Researcher: The target is the bacterial ribonuclease VapC: MIVVDSYGWIEYFADGPLSDKYQKYITNPEDILTPVIVVYEVYKKVKRERGEKAALVVLAHINQTNIVPLDETLAVKAADVALEFKLPMADAIVYATAIVKNCKVATSDPHFKKLPHVIFVE

The starting nanobody, numbered sequentially along its chain, is: QLQLVESGGGLVQAGGSMRLSCAASGSIDRYLMGWHRQAPGKQRELVAAILNDITVYDDSVKGRFTISRDNTKNTVYLQMNSLKVEDTAVYYCARYEPGSLSGPVYWGQGTQVTVSS

Here is the predicted structure of the unmutated complex.
């Protein structure tokens, strides 16, 4: 099981410079945990840049992964990690999801680079 | 191999209504399903799509067409109201595959809808 952050998903769908490096984490959707905040961020960005039809196609792909809702337990954990590691809210929810689910985050976000439970993709 | 079979097309007068059905040979649950149409001399274009409870419509059909699905029957529907001559086309059911960014992978054979004035 692995968490892929919003940047990783967008990089993969845009066929960007790191797309091939993210592909190995994304090839098996059944092995992916997706915090619902990642669904929000990816859908919003794709819809803004490429329109609603493209955003729905991307959402269909993410919908094959294991969607993790933001419940009270996860929200409290996210708040704790945000304060401890000085993470923005969305990053904290992503990171807390990986901690609670005992897995890693595949990310290129510098906020995560030196944290445990991280596979830094560059 | 997934098969998609459309039905319900035919001749209808302008202002009338028609319901299209698309029976899938496999699950449609959590797949993006769509209705596309191809008018004479035009390219095939998306009319409506559905993913679970999320729907999208082409602007030309908003408020007149409704896409829906029944996962227990593996069937997608297109309810078409207030039909116009411009809606005359072959209508195709389609399923997108996860990871395919170039459009639907599976297509039905199509059903003709003809709207007479």
């Amino acid at each position: 099981m692995i968490v892929v952050d919003s940047y990783g998903w967008i990089e993969y769908f845009a066929d960007g410079p790191l797309s091939d490096k993210y592909q190995k984490y994304i090839t098996n959707p059944e092995d992916i945990l997706t915090p619902v905040i990642v669904v929000y961020e990816v859908y919003k960005k794709v819809k803004r840049e490429r329109g609603e039809k493209a955003a729905l196609v991307v959402l269909a792909h993410i919908n094959q992964t294991n969607i993790v809702p933001l419940d009270e337990t996860l929200a409290v954990k996210a708040a704790d990690v945000a304060l401890e590691f000085k993470l923005p809210m969305a990053d904290a929810i992503v990171y807390a999801t990986a901690i609670v689910k005992n897995c890693k985050v595949a990310t290129s976000d510098p906020h995560f680079k030196k944290l445990p439970h991280v596979i830094f993709v560059e | 191999q997934l098969q998609l079979v459309e039905s319900g097309g035919g001749l209808v007068q302008a202002g009338g209504s028609m319901r299209l059905s698309c029976a899938a040979s496999g699950s449609i649950d959590r797949y993006l399903m769509g209705w596309h149409r191809q008018a004479p001399g035009k390219q095939r274009e998306l009319v409506a799509a559905i993913l679970n409870d999320i729907t999208v419509y082409d602007d030309s059909v908003k408020g007149r067409f409704t896409i829906s699905r029944d996962n227990t029957k593996n069937t997608v529907y297109l309810q078409m109201n207030s039909l116009k001559v411009e809606d005359t086309a072959v209508y195709y059911c389609a399923r997108y595959e996860p990871g395919s960014l170039s459009g639907p992978v599976y297509w039905g054979q199509g059903t003709q809808v003809t709207v007479s004035s």

Modeller: All structures and binding effects here are computed rather than measured.

Researcher: Would phenylalanine in place of the binder's Leu101 disrupt binding?

Modeller: No, predicted binding looks undisturbed. In CDR3, leucine rests against target Phe13. The ring also reaches target Tyr12 and His61, without evident benefit, so the starting design remains the current lead.

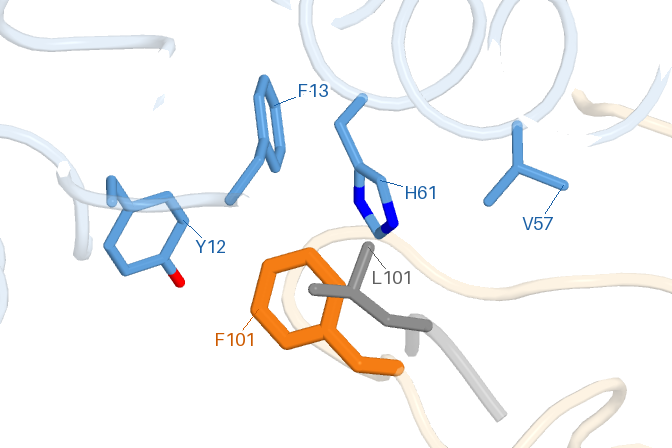
Phenylalanine (orange) in place of Leu101 (gray), with target Tyr12, Phe13 and His61 (blue). Dashes in these pictures mark polar contacts in a single prediction; a bond that most other predictions lack is treated as absent in the text.

Researcher: Would leucine in place of Arg30, serines in place of Ala49 and Leu51, and proline in place of Ile54 be a step backward?

Modeller: Yes, predicted binding worsens, and the binder cannot be placed reliably. Its Leu51 and Ile54 normally cover target Leu56, so losing that hydrophobic cover may contribute.

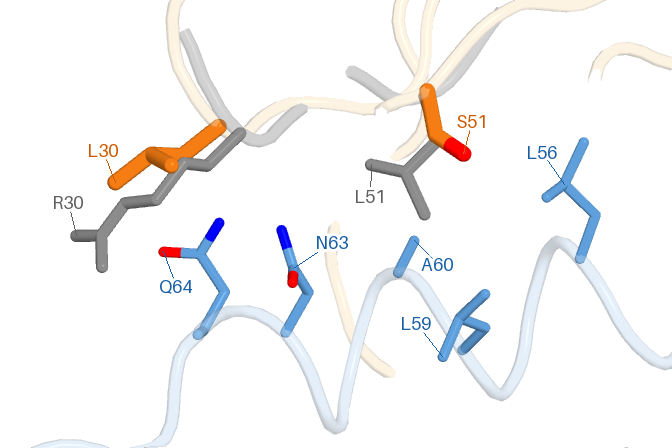
Serine in place of Leu51 and leucine in place of Arg30, overlaid on the earlier pose beside target Leu56 and Gln64.

Researcher: I'm curious whether the target is held more firmly with leucine in place of Val56, glycine in place of Ser100, phenylalanine in place of Leu101 and glutamate in place of Ser102.

Modeller: Yes, more firmly, as modelled, and this becomes the current lead. Phe101 now nestles among target Phe13, Ala14, Val46, Arg50 and Val58, a largely nonpolar pocket suited to a ring. Glu102 forms a salt bridge with target Lys53, where serine had no stable partner, and binder Leu56 reaches that lysine too. Since Phe101 alone made little difference, its new neighbours may help seat it.

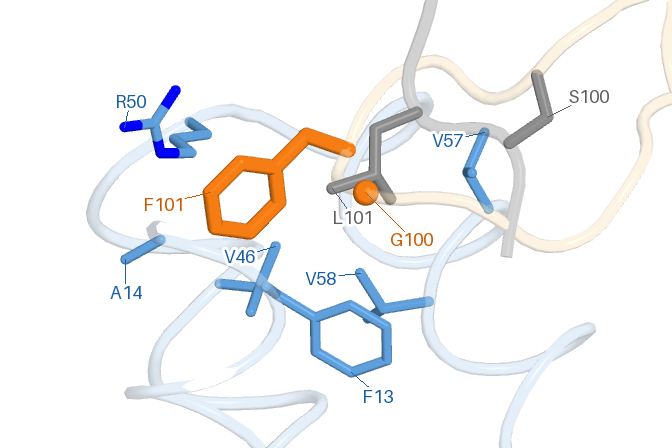
Phenylalanine in place of Leu101 and glycine in place of Ser100, with target Phe13, Ala14, Val46 and Val58.

Researcher: Does lysine in place of Arg30, with leucine in place of Ile54, strengthen the hold?

Modeller: Yes, computed binding strengthens, and both carry forward. Lys30 loses arginine's backbone hydrogen bond to target Gln64. Leu54 lies against target Leu56 as isoleucine did, and binder Leu51 gains contact there. Better hydrophobic fit is plausible, though neither substitution is isolated.

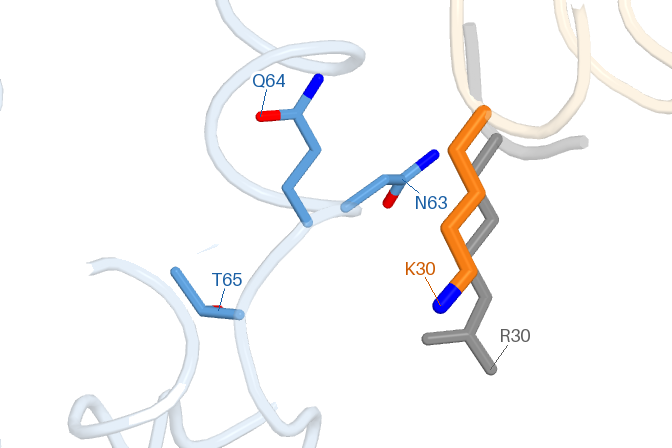
Lysine in place of Arg30, with target Asn63 and Gln64.

Researcher: Would phenylalanine in place of Leu54 make a stronger or weaker candidate?

Modeller: Weaker, the prediction suggests. The ring trades target Leu56 for Leu59, while binder Phe101 loses target Ala14 and Val46. Extra bulk in CDR2 may alter how CDR3 sits.

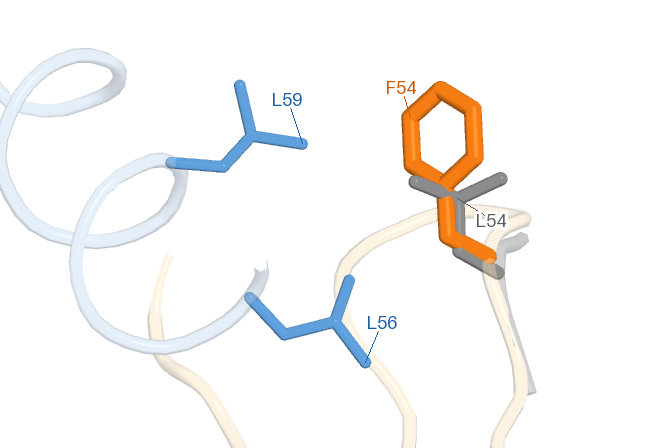
Phenylalanine in place of Leu54, with target Leu56 and Leu59.

Researcher: Would lysines in place of Leu32 and Gly100, tyrosine in place of Asn52 and alanine in place of Pro98 disrupt binding?

Modeller: Yes, predicted binding is severely disrupted. The binder shifts, with Lys100 forming a salt bridge to target Asp15 and Tyr52 meeting target Ala60, His61 and Gln64. But Lys32 gives up leucine's packing against target Leu56 and Val57, and Ala98 leaves target His61. A charge probably suits that greasy Leu56 patch poorly.

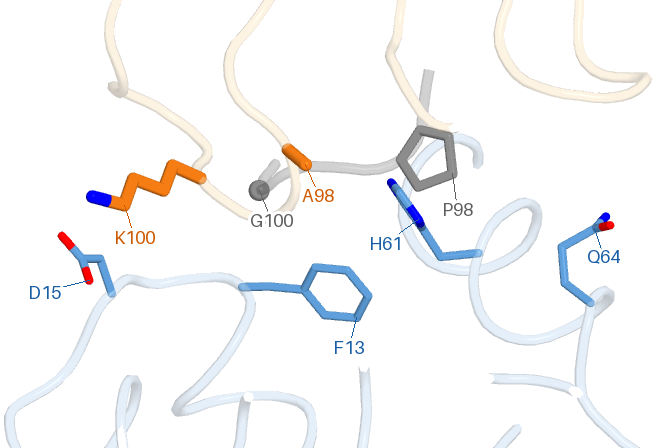
Lysine in place of Gly100 and alanine in place of Pro98, with target Asp15 and His61.

Researcher: Would valine in place of the binder's Leu56 be a step backward?

Modeller: Yes, modelled binding worsens. The shorter valine keeps target Glu52 and Leu56 but misses Lys53. This reversal isolates one substitution from the third round and suggests that leucine's reach matters.

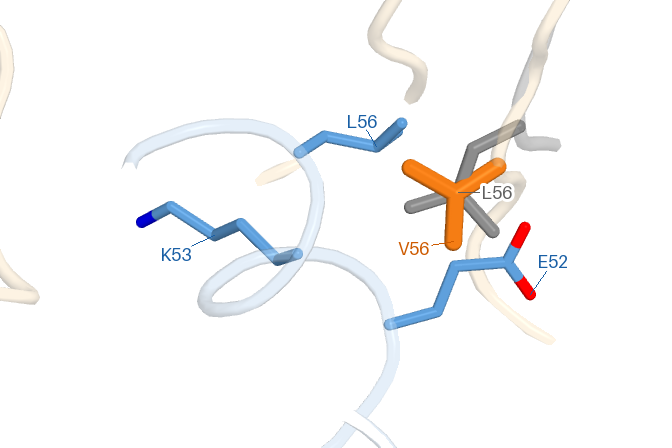
Valine in place of binder Leu56, with target Glu52, Lys53 and Leu56.

Researcher: I wonder whether binding is firmer with glutamate in place of Lys30, tyrosines in place of Leu51 and Asn52, and tryptophan in place of Phe101.

Modeller: No, it is predicted to be far less firm, with no dependable binding arrangement. Larger rings may crowd the sites that binder Leu51 and Phe101 fill, but no single substitution can be blamed.

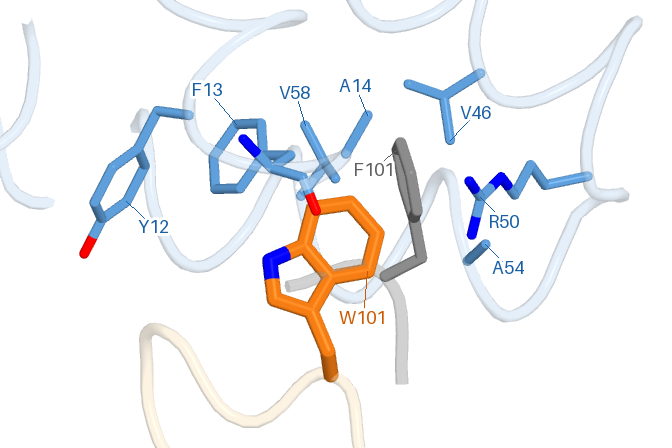
Tryptophan in place of Phe101, with target Phe13, Val46 and Arg50.

Researcher: Does phenylalanine in place of Leu51, with isoleucine in place of Gly100, strengthen binding?

Modeller: No, computed binding gets weaker. Phe51 exchanges target Leu56 for the polar Asn63, Ile100 only grazes target Val57, and binder Phe101 loses target Ala14 and Val46. Either larger side chain could be disturbing the fit.

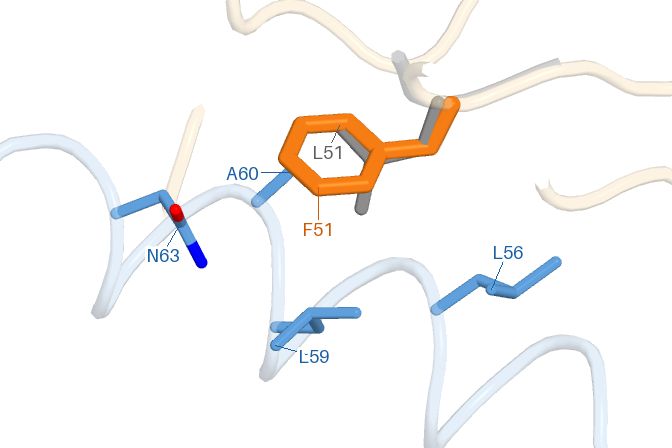
Phenylalanine in place of Leu51, with target Leu56, Leu59, Ala60 and Asn63.

Researcher: Would arginine in place of Lys30, with asparagine in place of Gly100, be a stronger or weaker candidate?

Modeller: Weaker, by prediction. Arg30 makes hydrogen bonds to target Asn63 and Gln64, which lysine only brushed. However, Asn100 finds no lasting partner, and binder Phe101 again loses part of its pocket, which may outweigh those bonds.

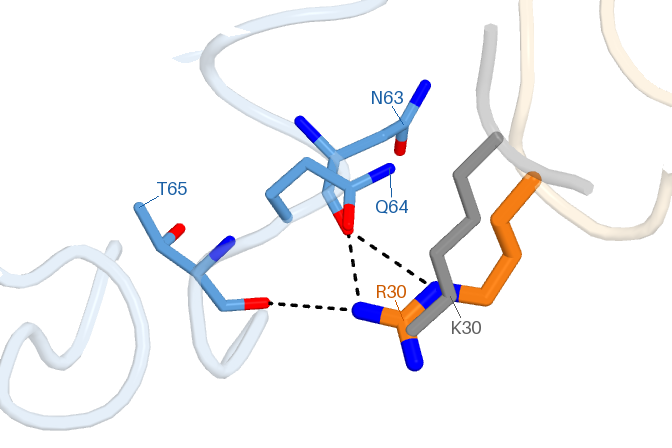
Arginine in place of Lys30, with target Asn63 and Gln64.

Researcher: Would aspartate in place of Asn52, serine in place of Gly100, alanine in place of Pro104 and leucine in place of Val105 disrupt binding?

Modeller: No, modelled binding looks undisturbed, and the current lead stays. Asp52 gains a hydrogen bond to target Asn63 while binder Leu51 loses target Leu56, perhaps an even trade. The other substituted positions have little or no contact before or after.

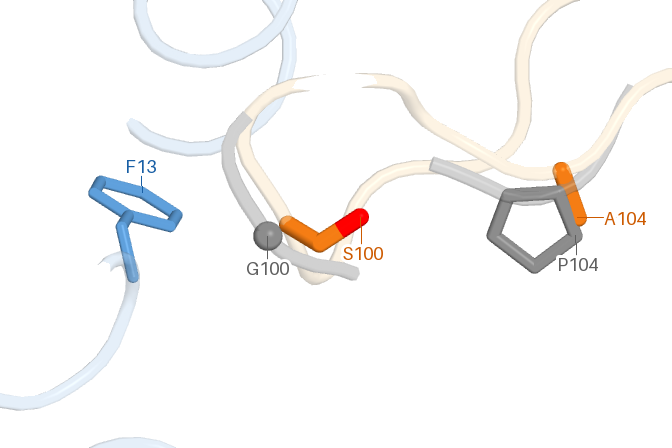
Serine in place of Gly100 and alanine in place of Pro104, with target Phe13.

Researcher: Would asparagine in place of Leu54 set this binder back?

Modeller: Yes, binding is expected to worsen. The polar amide only skims target Leu56, which leucine covered, and binder Phe101 loses target Ala14 and Val46. Taken with the phenylalanine result, position 54 seems to prefer a medium aliphatic side chain.

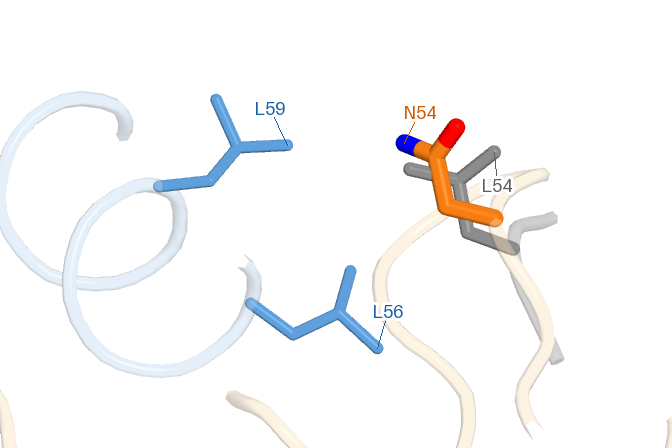
Asparagine in place of Leu54, with target Leu56 and Leu59.

Researcher: I'm curious whether tyrosine in place of Gly99 holds the target more firmly than the current lead does.

Modeller: No, less firmly, as computed. Tyrosine leans on target His61, which glycine hardly reached, so the contacts don't explain the decline. The loop may need glycine's flexibility.

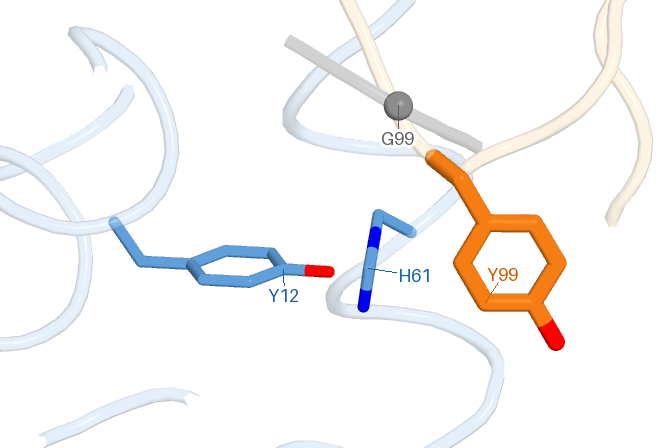
Tyrosine in place of Gly99, with target Tyr12 and His61.

Researcher: Does methionine in place of Leu32, with isoleucine in place of Gly103, strengthen the hold?

Modeller: No, predicted binding weakens. Methionine keeps leucine's contacts with target Leu56 and Val57, but Ile103 loses glycine's light touch on Val57, and binder Phe101 loses target Val46. A branched residue might reshape CDR3, though methionine could also contribute.

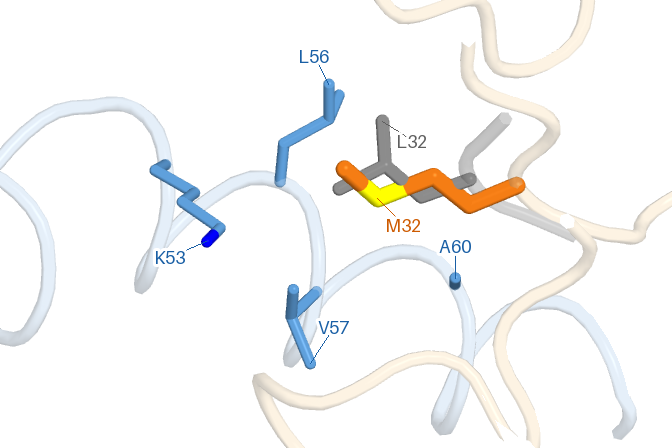
Methionine in place of Leu32, with target Leu56 and Val57.

Researcher: Would arginine in place of Pro98 give a stronger or weaker candidate?

Modeller: Much weaker, the prediction suggests. Arginine keeps target His61 and adds Pro29, while binder Phe101 loses target Ala14. That hardly explains so large a drop, so proline's rigidity may be supporting the loop.

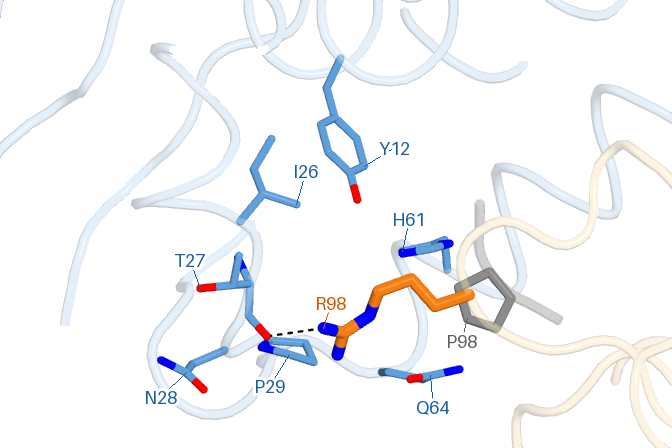
Arginine in place of Pro98, with target Pro29 and His61.

Researcher: Would valine in place of Pro104 disrupt binding?

Modeller: No, it enhances predicted binding and joins the current lead. Neither residue makes steady contact with the target, so the gain may come indirectly, through the shape of CDR3.

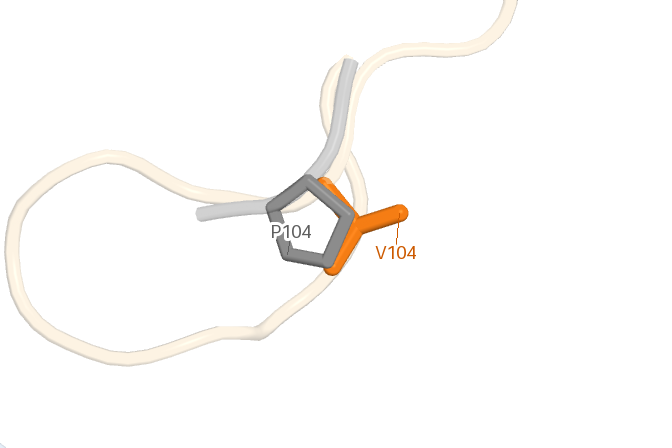
Valine in place of Pro104, with no target residue near enough to draw.

Researcher: Would asparagine in place of Lys30, valine in place of Leu32, glutamine in place of binder Leu56 and phenylalanine in place of Gly100 be a step backward?

Modeller: Yes, modelled binding worsens sharply. Asn30 gains hydrogen bonds to target Ala60 and Asn63, Phe100 meets target Phe13, and Val32 keeps leucine's partners. But Gln56 loses target Lys53 and Leu56. That loss echoes the seventh round, although its share of the damage is unknown.

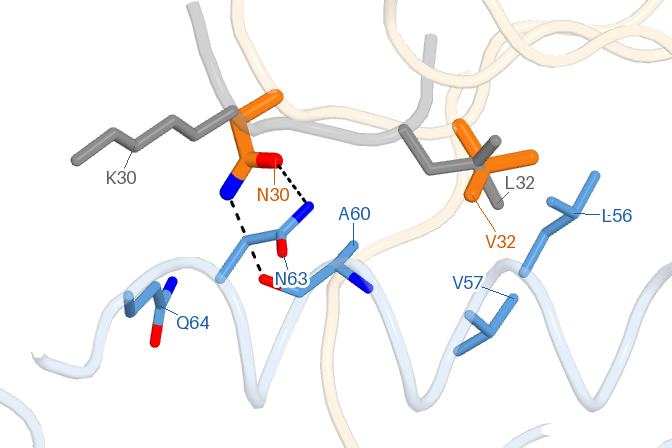
Valine in place of Leu32 and asparagine in place of Lys30, with target Leu56, Val57, Ala60 and Asn63.

Researcher: Which design comes out best overall?

Modeller: The one that carries forward Lys30, Leu54, Leu56, Gly100, Phe101, Glu102 and Val104, predicted to bind far better than the start: QLQLVESGGGLVQAGGSMRLSCAASGSIDKYLMGWHRQAPGKQRELVAAILNDLTLYDDSVKGRFTISRDNTKNTVYLQMNSLKVEDTAVYYCARYEPGGFEGVVYWGQGTQVTVSS

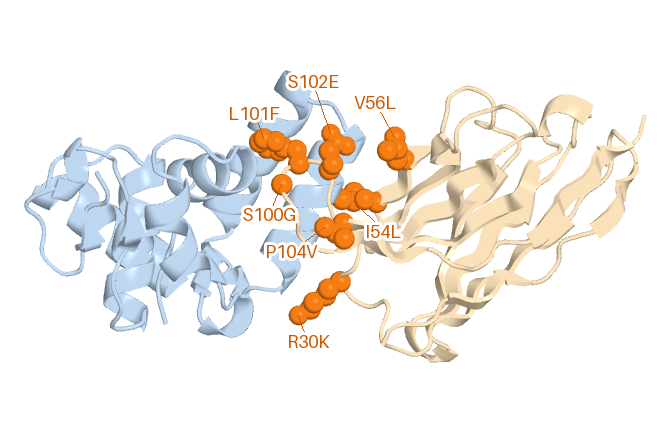
The final complex, with the target pale blue, the binder pale orange and side chains that differ from the start as orange spheres.

Researcher: What does this target want from a binder?

Modeller: The predictions favor leucines at binder positions 32, 51, 54 and 56, covering the target helix from Glu52 to Ala60. They also favor Phe101 seated among target Phe13, Ala14, Val46, Arg50 and Val58, with Glu102 and framework Leu46 meeting target Lys53. Binder Lys30 rests against target Asn63.

In CDR3, they favor Pro98 against target His61, glycine at 99, a small residue at 100 and valine at 104. They argue against polar or aromatic replacements for the leucines, though the evidence at 32, 51 and 100 comes only from combined substitutions. Above all, they discourage trading nonpolar packing for extra hydrogen bonds, since predicted binding falls in every round where Phe101 loses target Ala14 or Val46.